A tyrosine on a surface loop lay at the heart of this site on the target, a FAS1 domain-containing protein from Pseudomonadota, and a 90-residue minibinder was modelled against it. Every structure and outcome here was computed, and none was measured in an experiment.

Target sequence: MIMMTNAIEAAGFSVFARMLRTSPFGDLLQSGGPYTIFAPTDAAFSKFPLGAFRTLMEADEQLLRSVAGYHFAAGKVVSARFVGKRIRAVTYSGQSLIIDGRDGLRVNAAIIAQPDVLIGACVVHGIDGVLWPREPEALAR

Starting binder: GLFSKPKTKEEEEEFFEENLKILPEIEREIAEENGDKDPDILLDYFWYDEDAKETPEEFFEKRKKYAEKLGKKNPKKEKVLLEFLLVYLQ

Backbone model:
Amino acid sequence: MIMMTNAIEAAGFSVFARMLRTSPFGDLLQSGGPYTIFAPTDAAFSKFPLGAFRTLMEADEQLLRSVAGYHFAAGKVVSARFVGKRIRAVTYSGQSLIIDGRDGLRVNAAIIAQPDVLIGACVVHGIDGVLWPREPEALAR
Amino acid sequence: GLFSKPKTKEEEEEFFEENLKILPEIEREIAEENGDKDPDILLDYFWYDEDAKETPEEFFEKRKKYAEKLGKKNPKKEKVLLEFLLVYLQ
């Protein structure tokens, strides 16, 4: 059986795929969908200090789930639907993203650099930065 | 007042786990019930066009009616869907 995270990794999103495997979203991808997935490129992860991102995610399971979930939205929405629009999309972290297609394609502050990577019932949009949800009150302590 | 108290860490974890298990089921139900009439139903239902004439409050109220329909058979699905959609009112 081929896991969706293996397909995401094979499409060139190696660091993101590994992050998903250490979270409950690996199982979610197998049982659910369709989803739109905003996947940071491997280059996007290289902007963090060496190992600091992975160490933080491994130490705080709730943060990992929140960050991972912020990259998932309901429905298979290809990038053509973003052109000329400004759209709010609720994510599986319970917070929204802003997709802005009025001058290039962006999600929050990130550029959508690799749109429309079709994987099964999902579409992956490669982005040049990691999406950070606002800290929930429990994590801010 | 206890009802105004912020959620504990345990309550937030429970809420998040429910979202991961229940929301994909809700998505499938919405798509199955409406996909023949609107192949873009998940986009139309969950993604809010900020340039639309519809306000966030109007957007939420229309989706609330469907959540209430779900709640007649499964109150947990109504709770999860409403909490998910409340982001548009903030």

The binder's first helix ran past that tyrosine, Tyr92, and the target's Arg65. Its second helix and the following loop covered a hydrophobic patch around target Ala74, while that loop and the fourth helix met the target strand from Arg86 to Val90. Each step mutated the template, meaning the best design so far.

The first step changed binder arginine 28 to glutamine and tyrosine 88 to leucine. The arginine had hydrogen-bonded to the backbone of target Ser31, and the tyrosine to those of Arg88 and Val90. The modelled interaction became much weaker. Leucine still lay against the strand but lost the Val90 bond, and glutamine found no lasting partner, so either loss may have mattered.

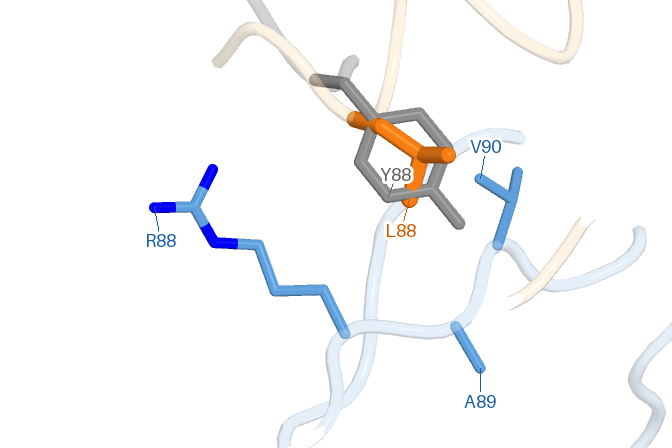
Binder tyrosine 88 to leucine, with the old side chain gray, the new one orange, and target Arg88, Ala89 and Val90 blue. Each close-up shows one of several predicted models, with close polar atoms joined by dashes; some don't hold up in repeat predictions, and the text doesn't count them.

Next came phenylalanine 16 to tryptophan and glutamate 27 to lysine, in the binder's first helix. Phenylalanine had rested on target Arg65, Ser66 and Ser93, while glutamate touched Ala74 and hydrogen-bonded to Tyr92. This pair underperformed badly in silico. The binder shifted, tryptophan moved to target Pro24, Asp27 and Leu28, and lysine only grazed Tyr92. Added bulk or reversed charge could have displaced the helix.

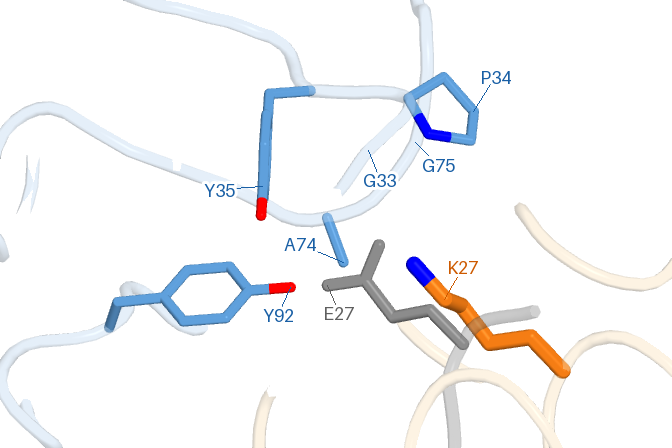
Binder glutamate 27 to lysine, near target Pro34, Ala74 and Tyr92.

Step three took binder phenylalanine 16 to tyrosine, beside target Arg65, and valine 87 to isoleucine. The valine, in the fourth helix, had contacted target Val90, Gln95 and Ser96 and made a backbone hydrogen bond to Arg88. A weaker binder was predicted. Tyrosine kept only Arg65 and isoleucine lost the backbone bond, suggesting that one or both larger side chains fitted less well.

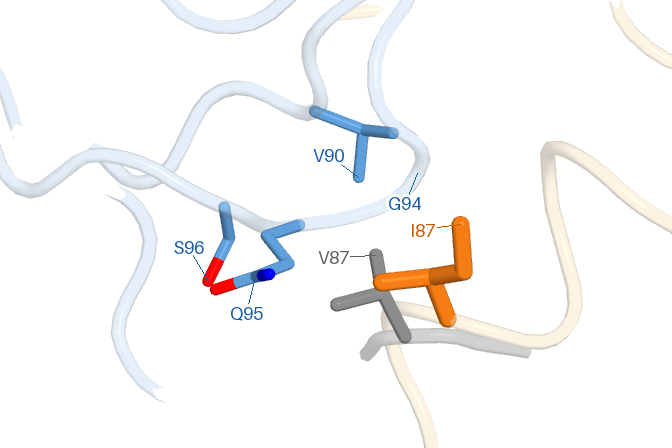
Binder valine 87 to isoleucine, with target Val90, Gly94, Gln95 and Ser96.

In step four, the first helix received glutamate 12 to glutamine and glutamate 17 to aspartate. The former had skimmed target Gln62 and Pro136, and the latter formed a salt bridge with Arg65. The modelled interaction grew stronger, and both mutations entered the template. The shorter aspartate kept the bridge and also nestled against Arg65, while glutamine remained peripheral. Binder Glu13 traded target Arg65 for Arg134. A snugger fit at Arg65 may explain the gain, though neither mutation was tried alone.

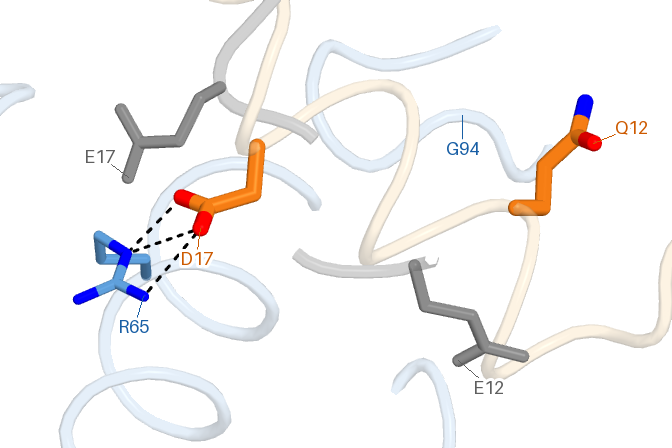
Binder glutamate 12 to glutamine and glutamate 17 to aspartate, near target Arg65 and Gly94, with the old binder overlaid on the new pose.

Binder glutamate 13 to glutamine was then paired with glutamate 27 to asparagine. Glu13 had engaged target Ser66, Gln95, Pro133 and Arg134, and Glu27 still met Ala74 and Tyr92. Together the mutations were predicted to be very harmful. Glutamine settled on target Arg65, and asparagine, perhaps too short to hold Tyr92, had no consistent contact.

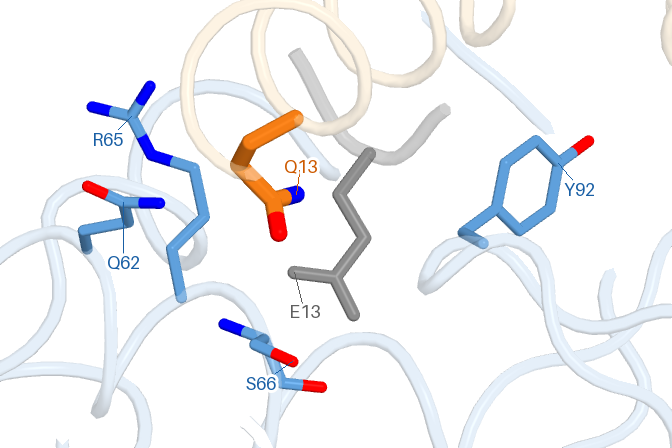
Binder glutamate 13 to glutamine, overlaid near target Gln62, Arg65, Ser66 and Tyr92.

Step six repeated glutamate 13 to glutamine alongside leucine 23 to methionine, where the binder's first helix leaned on target Tyr92. Predicted binding was essentially unchanged, and the template was retained. Methionine preserved the Tyr92 contact, while glutamine merely brushed Arg65. Glu13's polar contacts thus seemed dispensable, pointing to asparagine 27 as the likelier cause of the preceding loss.

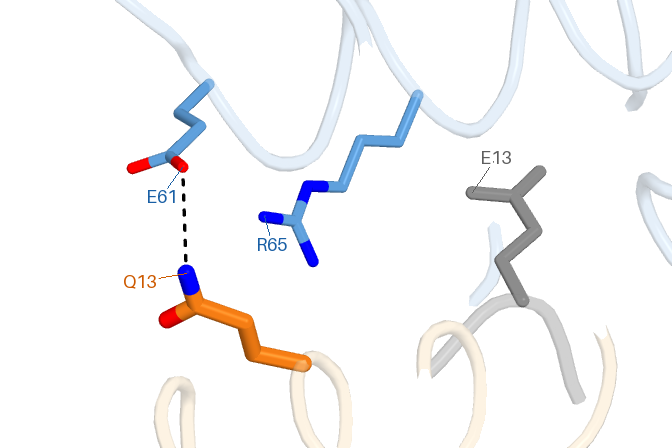
Binder glutamate 13 to glutamine, overlaid beside target Glu61 and Arg65.

The seventh step combined binder glutamate 27 to lysine, at target Tyr92, with glutamate 50 to leucine. From its loop, Glu50 had formed salt bridges with target Arg86 and Arg88. The result was expected to be a far weaker binder. Leucine kept a backbone bond to Arg86 and lay along the strand but could not pair with the arginines. Lysine lost Tyr92, and the pose moved again. Either missing carboxylate could have been responsible.

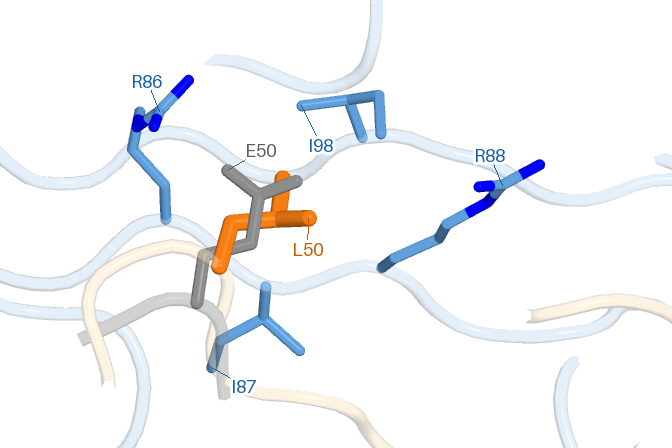
Binder glutamate 50 to leucine, against target Arg86, Ile87, Arg88 and Ile98.

Binder glutamate 14 to glutamine and phenylalanine 46 to arginine followed. The glutamate had hardly reached target Gln62, whereas the phenylalanine, in the second helix, sat on Ala74. The modelled interaction weakened sharply. Glutamine stayed marginal, and arginine kept Ala74 while adding a hydrogen bond to Tyr92. These contacts did not explain the drop, although burying a charge in place of an aromatic ring may have been costly.

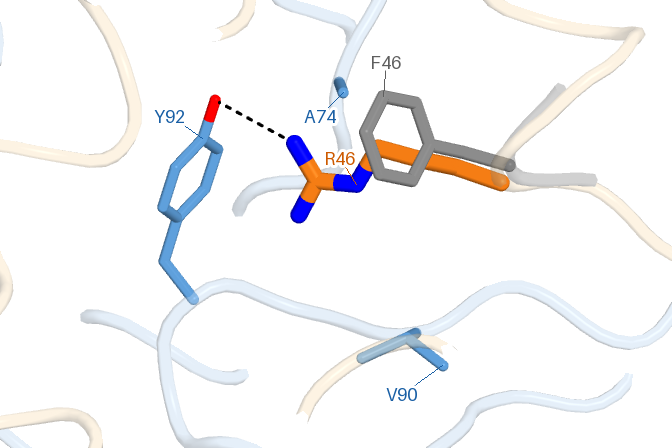
Binder phenylalanine 46 to arginine, with target Ala74, Val90 and Tyr92.

Step nine introduced lysine 9 to arginine and glutamate 27 to arginine, at binder positions that had touched target Gln95 and the Ala74 and Tyr92 pair, respectively. The design fell far behind the template in silico. Arg9 gained a salt bridge with target Asp60, and Arg27 still bonded to Tyr92 but left Ala74. The helix also lost packing on target Pro24 and Leu28, which the polar contacts apparently did not offset.

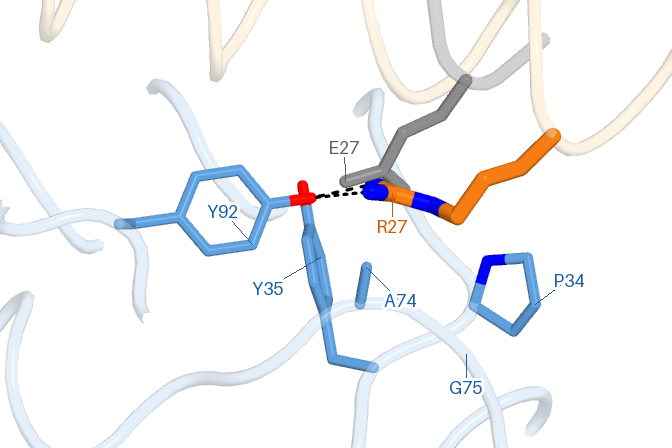
Binder glutamate 27 to arginine, among target Pro34, Tyr35, Ala74 and Tyr92.

The tenth step changed binder leucine 23 to tyrosine, next to target Tyr92, and glutamate 50 to glycine, at the bridges to Arg86 and Arg88. This was expected to hurt considerably. The new tyrosine still met Tyr92, but glycine retained only the backbone bond to Arg86. As with leucine at position 50, lost charge pairing was a plausible cause, and glycine may also have loosened the loop.

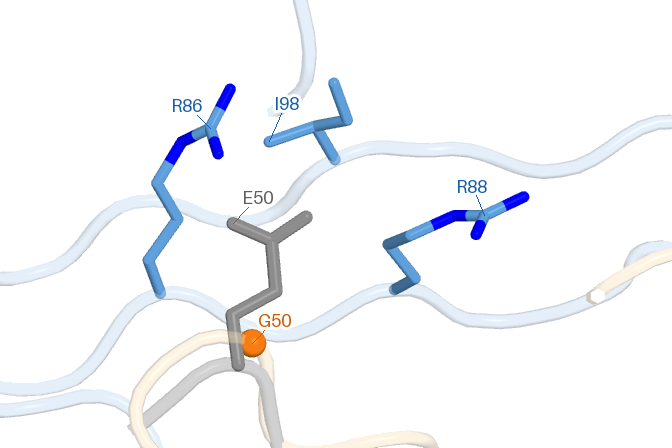
Binder glutamate 50 to glycine, beside target Arg86, Arg88 and Ile98.

In step eleven, binder glutamate 10 to lysine accompanied phenylalanine 46 to glutamine. The old residues had rested against target Arg134 and Ala74, respectively. Computed binding was much weaker. Lysine turned to target Gln62, and glutamine scarcely reached Ala74 and Gly75. Both polar replacements at position 46 were consistent with a need for hydrophobic bulk, though each came with another mutation.

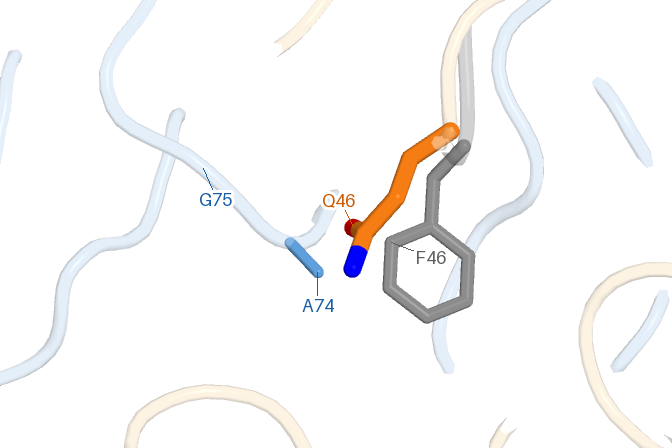
Binder phenylalanine 46 to glutamine, near target Ala74 and Gly75.

Step twelve tried binder glutamate 13 to isoleucine and leucine 42 to alanine. Glu13 had its polar links to target Ser66, Gln95 and Arg134, and Leu42, in the second helix, covered Pro34 and Gly75. The pair was predicted to be harmful. Isoleucine lay against target Glu61, Gln62 and Arg65, while alanine reached only Gly75. Uncovering Pro34 may have contributed.

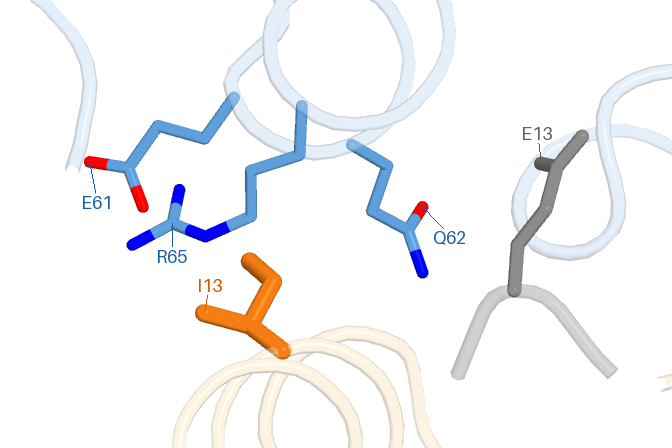
Binder glutamate 13 to isoleucine, overlaid with target Glu61, Gln62 and Arg65.

Then came binder leucine 43 to glutamate and tryptophan 47 to methionine. Leucine had touched target Val77 and Arg81. Tryptophan had filled a target pocket lined by Thr36, Phe38, Ala73, Val77, Phe82, Ile87, Ala89 and Ile99, hydrogen-bonding to the Ala74 backbone. The variant underperformed in silico. Methionine kept only Val77, Ile87 and Ala89 and lost that bond. Glutamate's new salt bridge with Arg81 probably could not make up for an underfilled pocket.

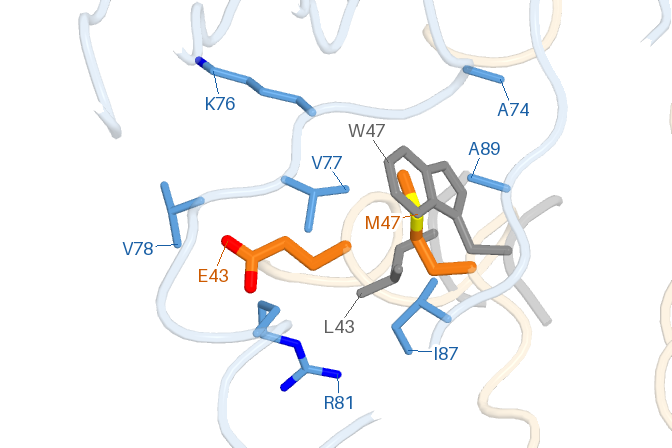
Binder tryptophan 47 to methionine and leucine 43 to glutamate, with target Ala74, Val77, Arg81, Ile87 and Ala89.

Step fourteen made phenylalanine 16 to methionine and proline 24 to histidine in the binder's first helix. Phenylalanine had lain on target Ser93 and Gly94, and proline on Leu28 and Tyr92. The design was expected to be a stronger binder and became the template. Methionine contacted target Arg65, while histidine met Leu29 and Gly32 and hydrogen-bonded to Tyr35. That bond, a helix relieved of proline, or methionine's flexibility could each have helped.

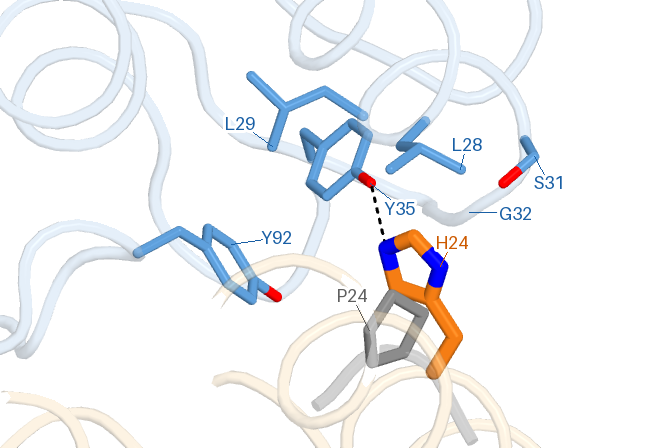
Binder proline 24 to histidine, among target Leu28, Leu29, Gly32, Tyr35 and Tyr92.

Binder glutamate 13 to leucine and glutamate 27 to threonine came next. In this template, Glu13 had touched target Glu61 and Arg65, and Glu27 both pressed against and bonded to Tyr92. The modelled interaction got weaker. Leucine added target Gln62, and threonine kept the hydrogen bond without the packing, hinting that the bond alone was not enough.

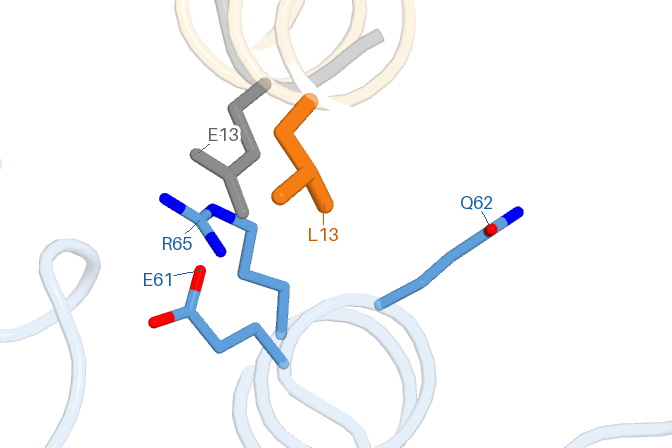
Binder glutamate 13 to leucine, beside target Glu61, Gln62 and Arg65.

Step sixteen joined binder glutamate 13 to isoleucine, at target Glu61 and Arg65, with tyrosine 88 to leucine, at the backbone bonds to Arg88 and Val90. The mutations were predicted to do substantial harm. Isoleucine contacted target Gln62, Arg65 and Ser66, and leucine again lost the Val90 bond. Both designs carrying leucine 88 fell steeply, which cast suspicion on the tyrosine's removal without isolating it.

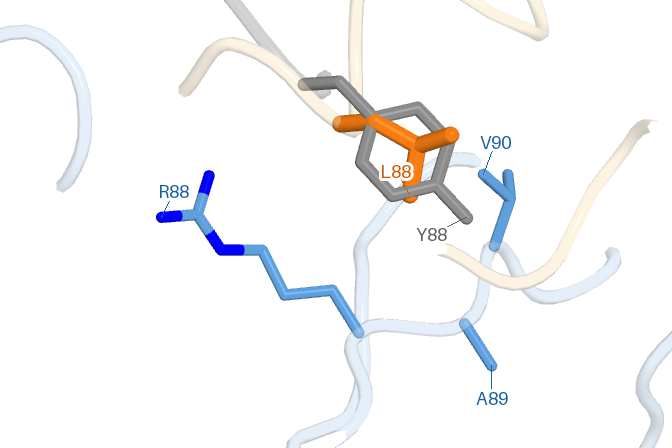
Binder tyrosine 88 to leucine, against target Arg88, Ala89 and Val90.

The best design was the template from step fourteen, which far outperformed the start in silico and had a confidently predicted interface. It carried glutamate 12 to glutamine, phenylalanine 16 to methionine, glutamate 17 to aspartate and proline 24 to histidine.

Final binder: GLFSKPKTKEEQEEFMDENLKILHEIEREIAEENGDKDPDILLDYFWYDEDAKETPEEFFEKRKKYAEKLGKKNPKKEKVLLEFLLVYLQ

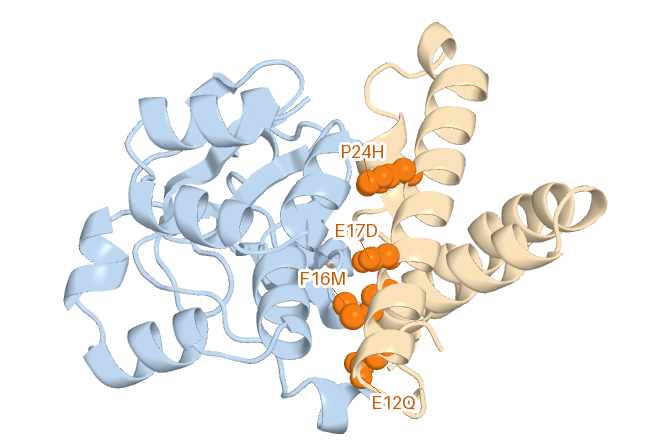
The final complex, with the target pale blue, the binder pale orange, and side chains that differ from the start as orange spheres.

Because mutations always came in pairs, preferences at single positions remained inferences. The predictions favored a hydrophobic centre on the binder, with Trp47 filling the target's pocket, Phe46 over Ala74 and Leu42 over Pro34. Along the target strand, they favored an acid at binder position 50 for Arg86 and Arg88, with binder Val87 and Tyr88 bonding to the backbone. On the first helix, they favored Glu27 against target Tyr92, with binder Leu20 and Leu23 alongside, and methionine was tolerated at 23.

The predicted gains came from that helix, in designs with a short acid at 17 and a flexible side chain at 16 facing target Arg65, and histidine at 24 reaching Tyr35. The predictions disfavored designs with basic or shortened side chains at binder position 27, polar ones at 46, uncharged ones at 50, or smaller ones at 42, 47 and 88, even when a new salt bridge or hydrogen bond appeared in exchange.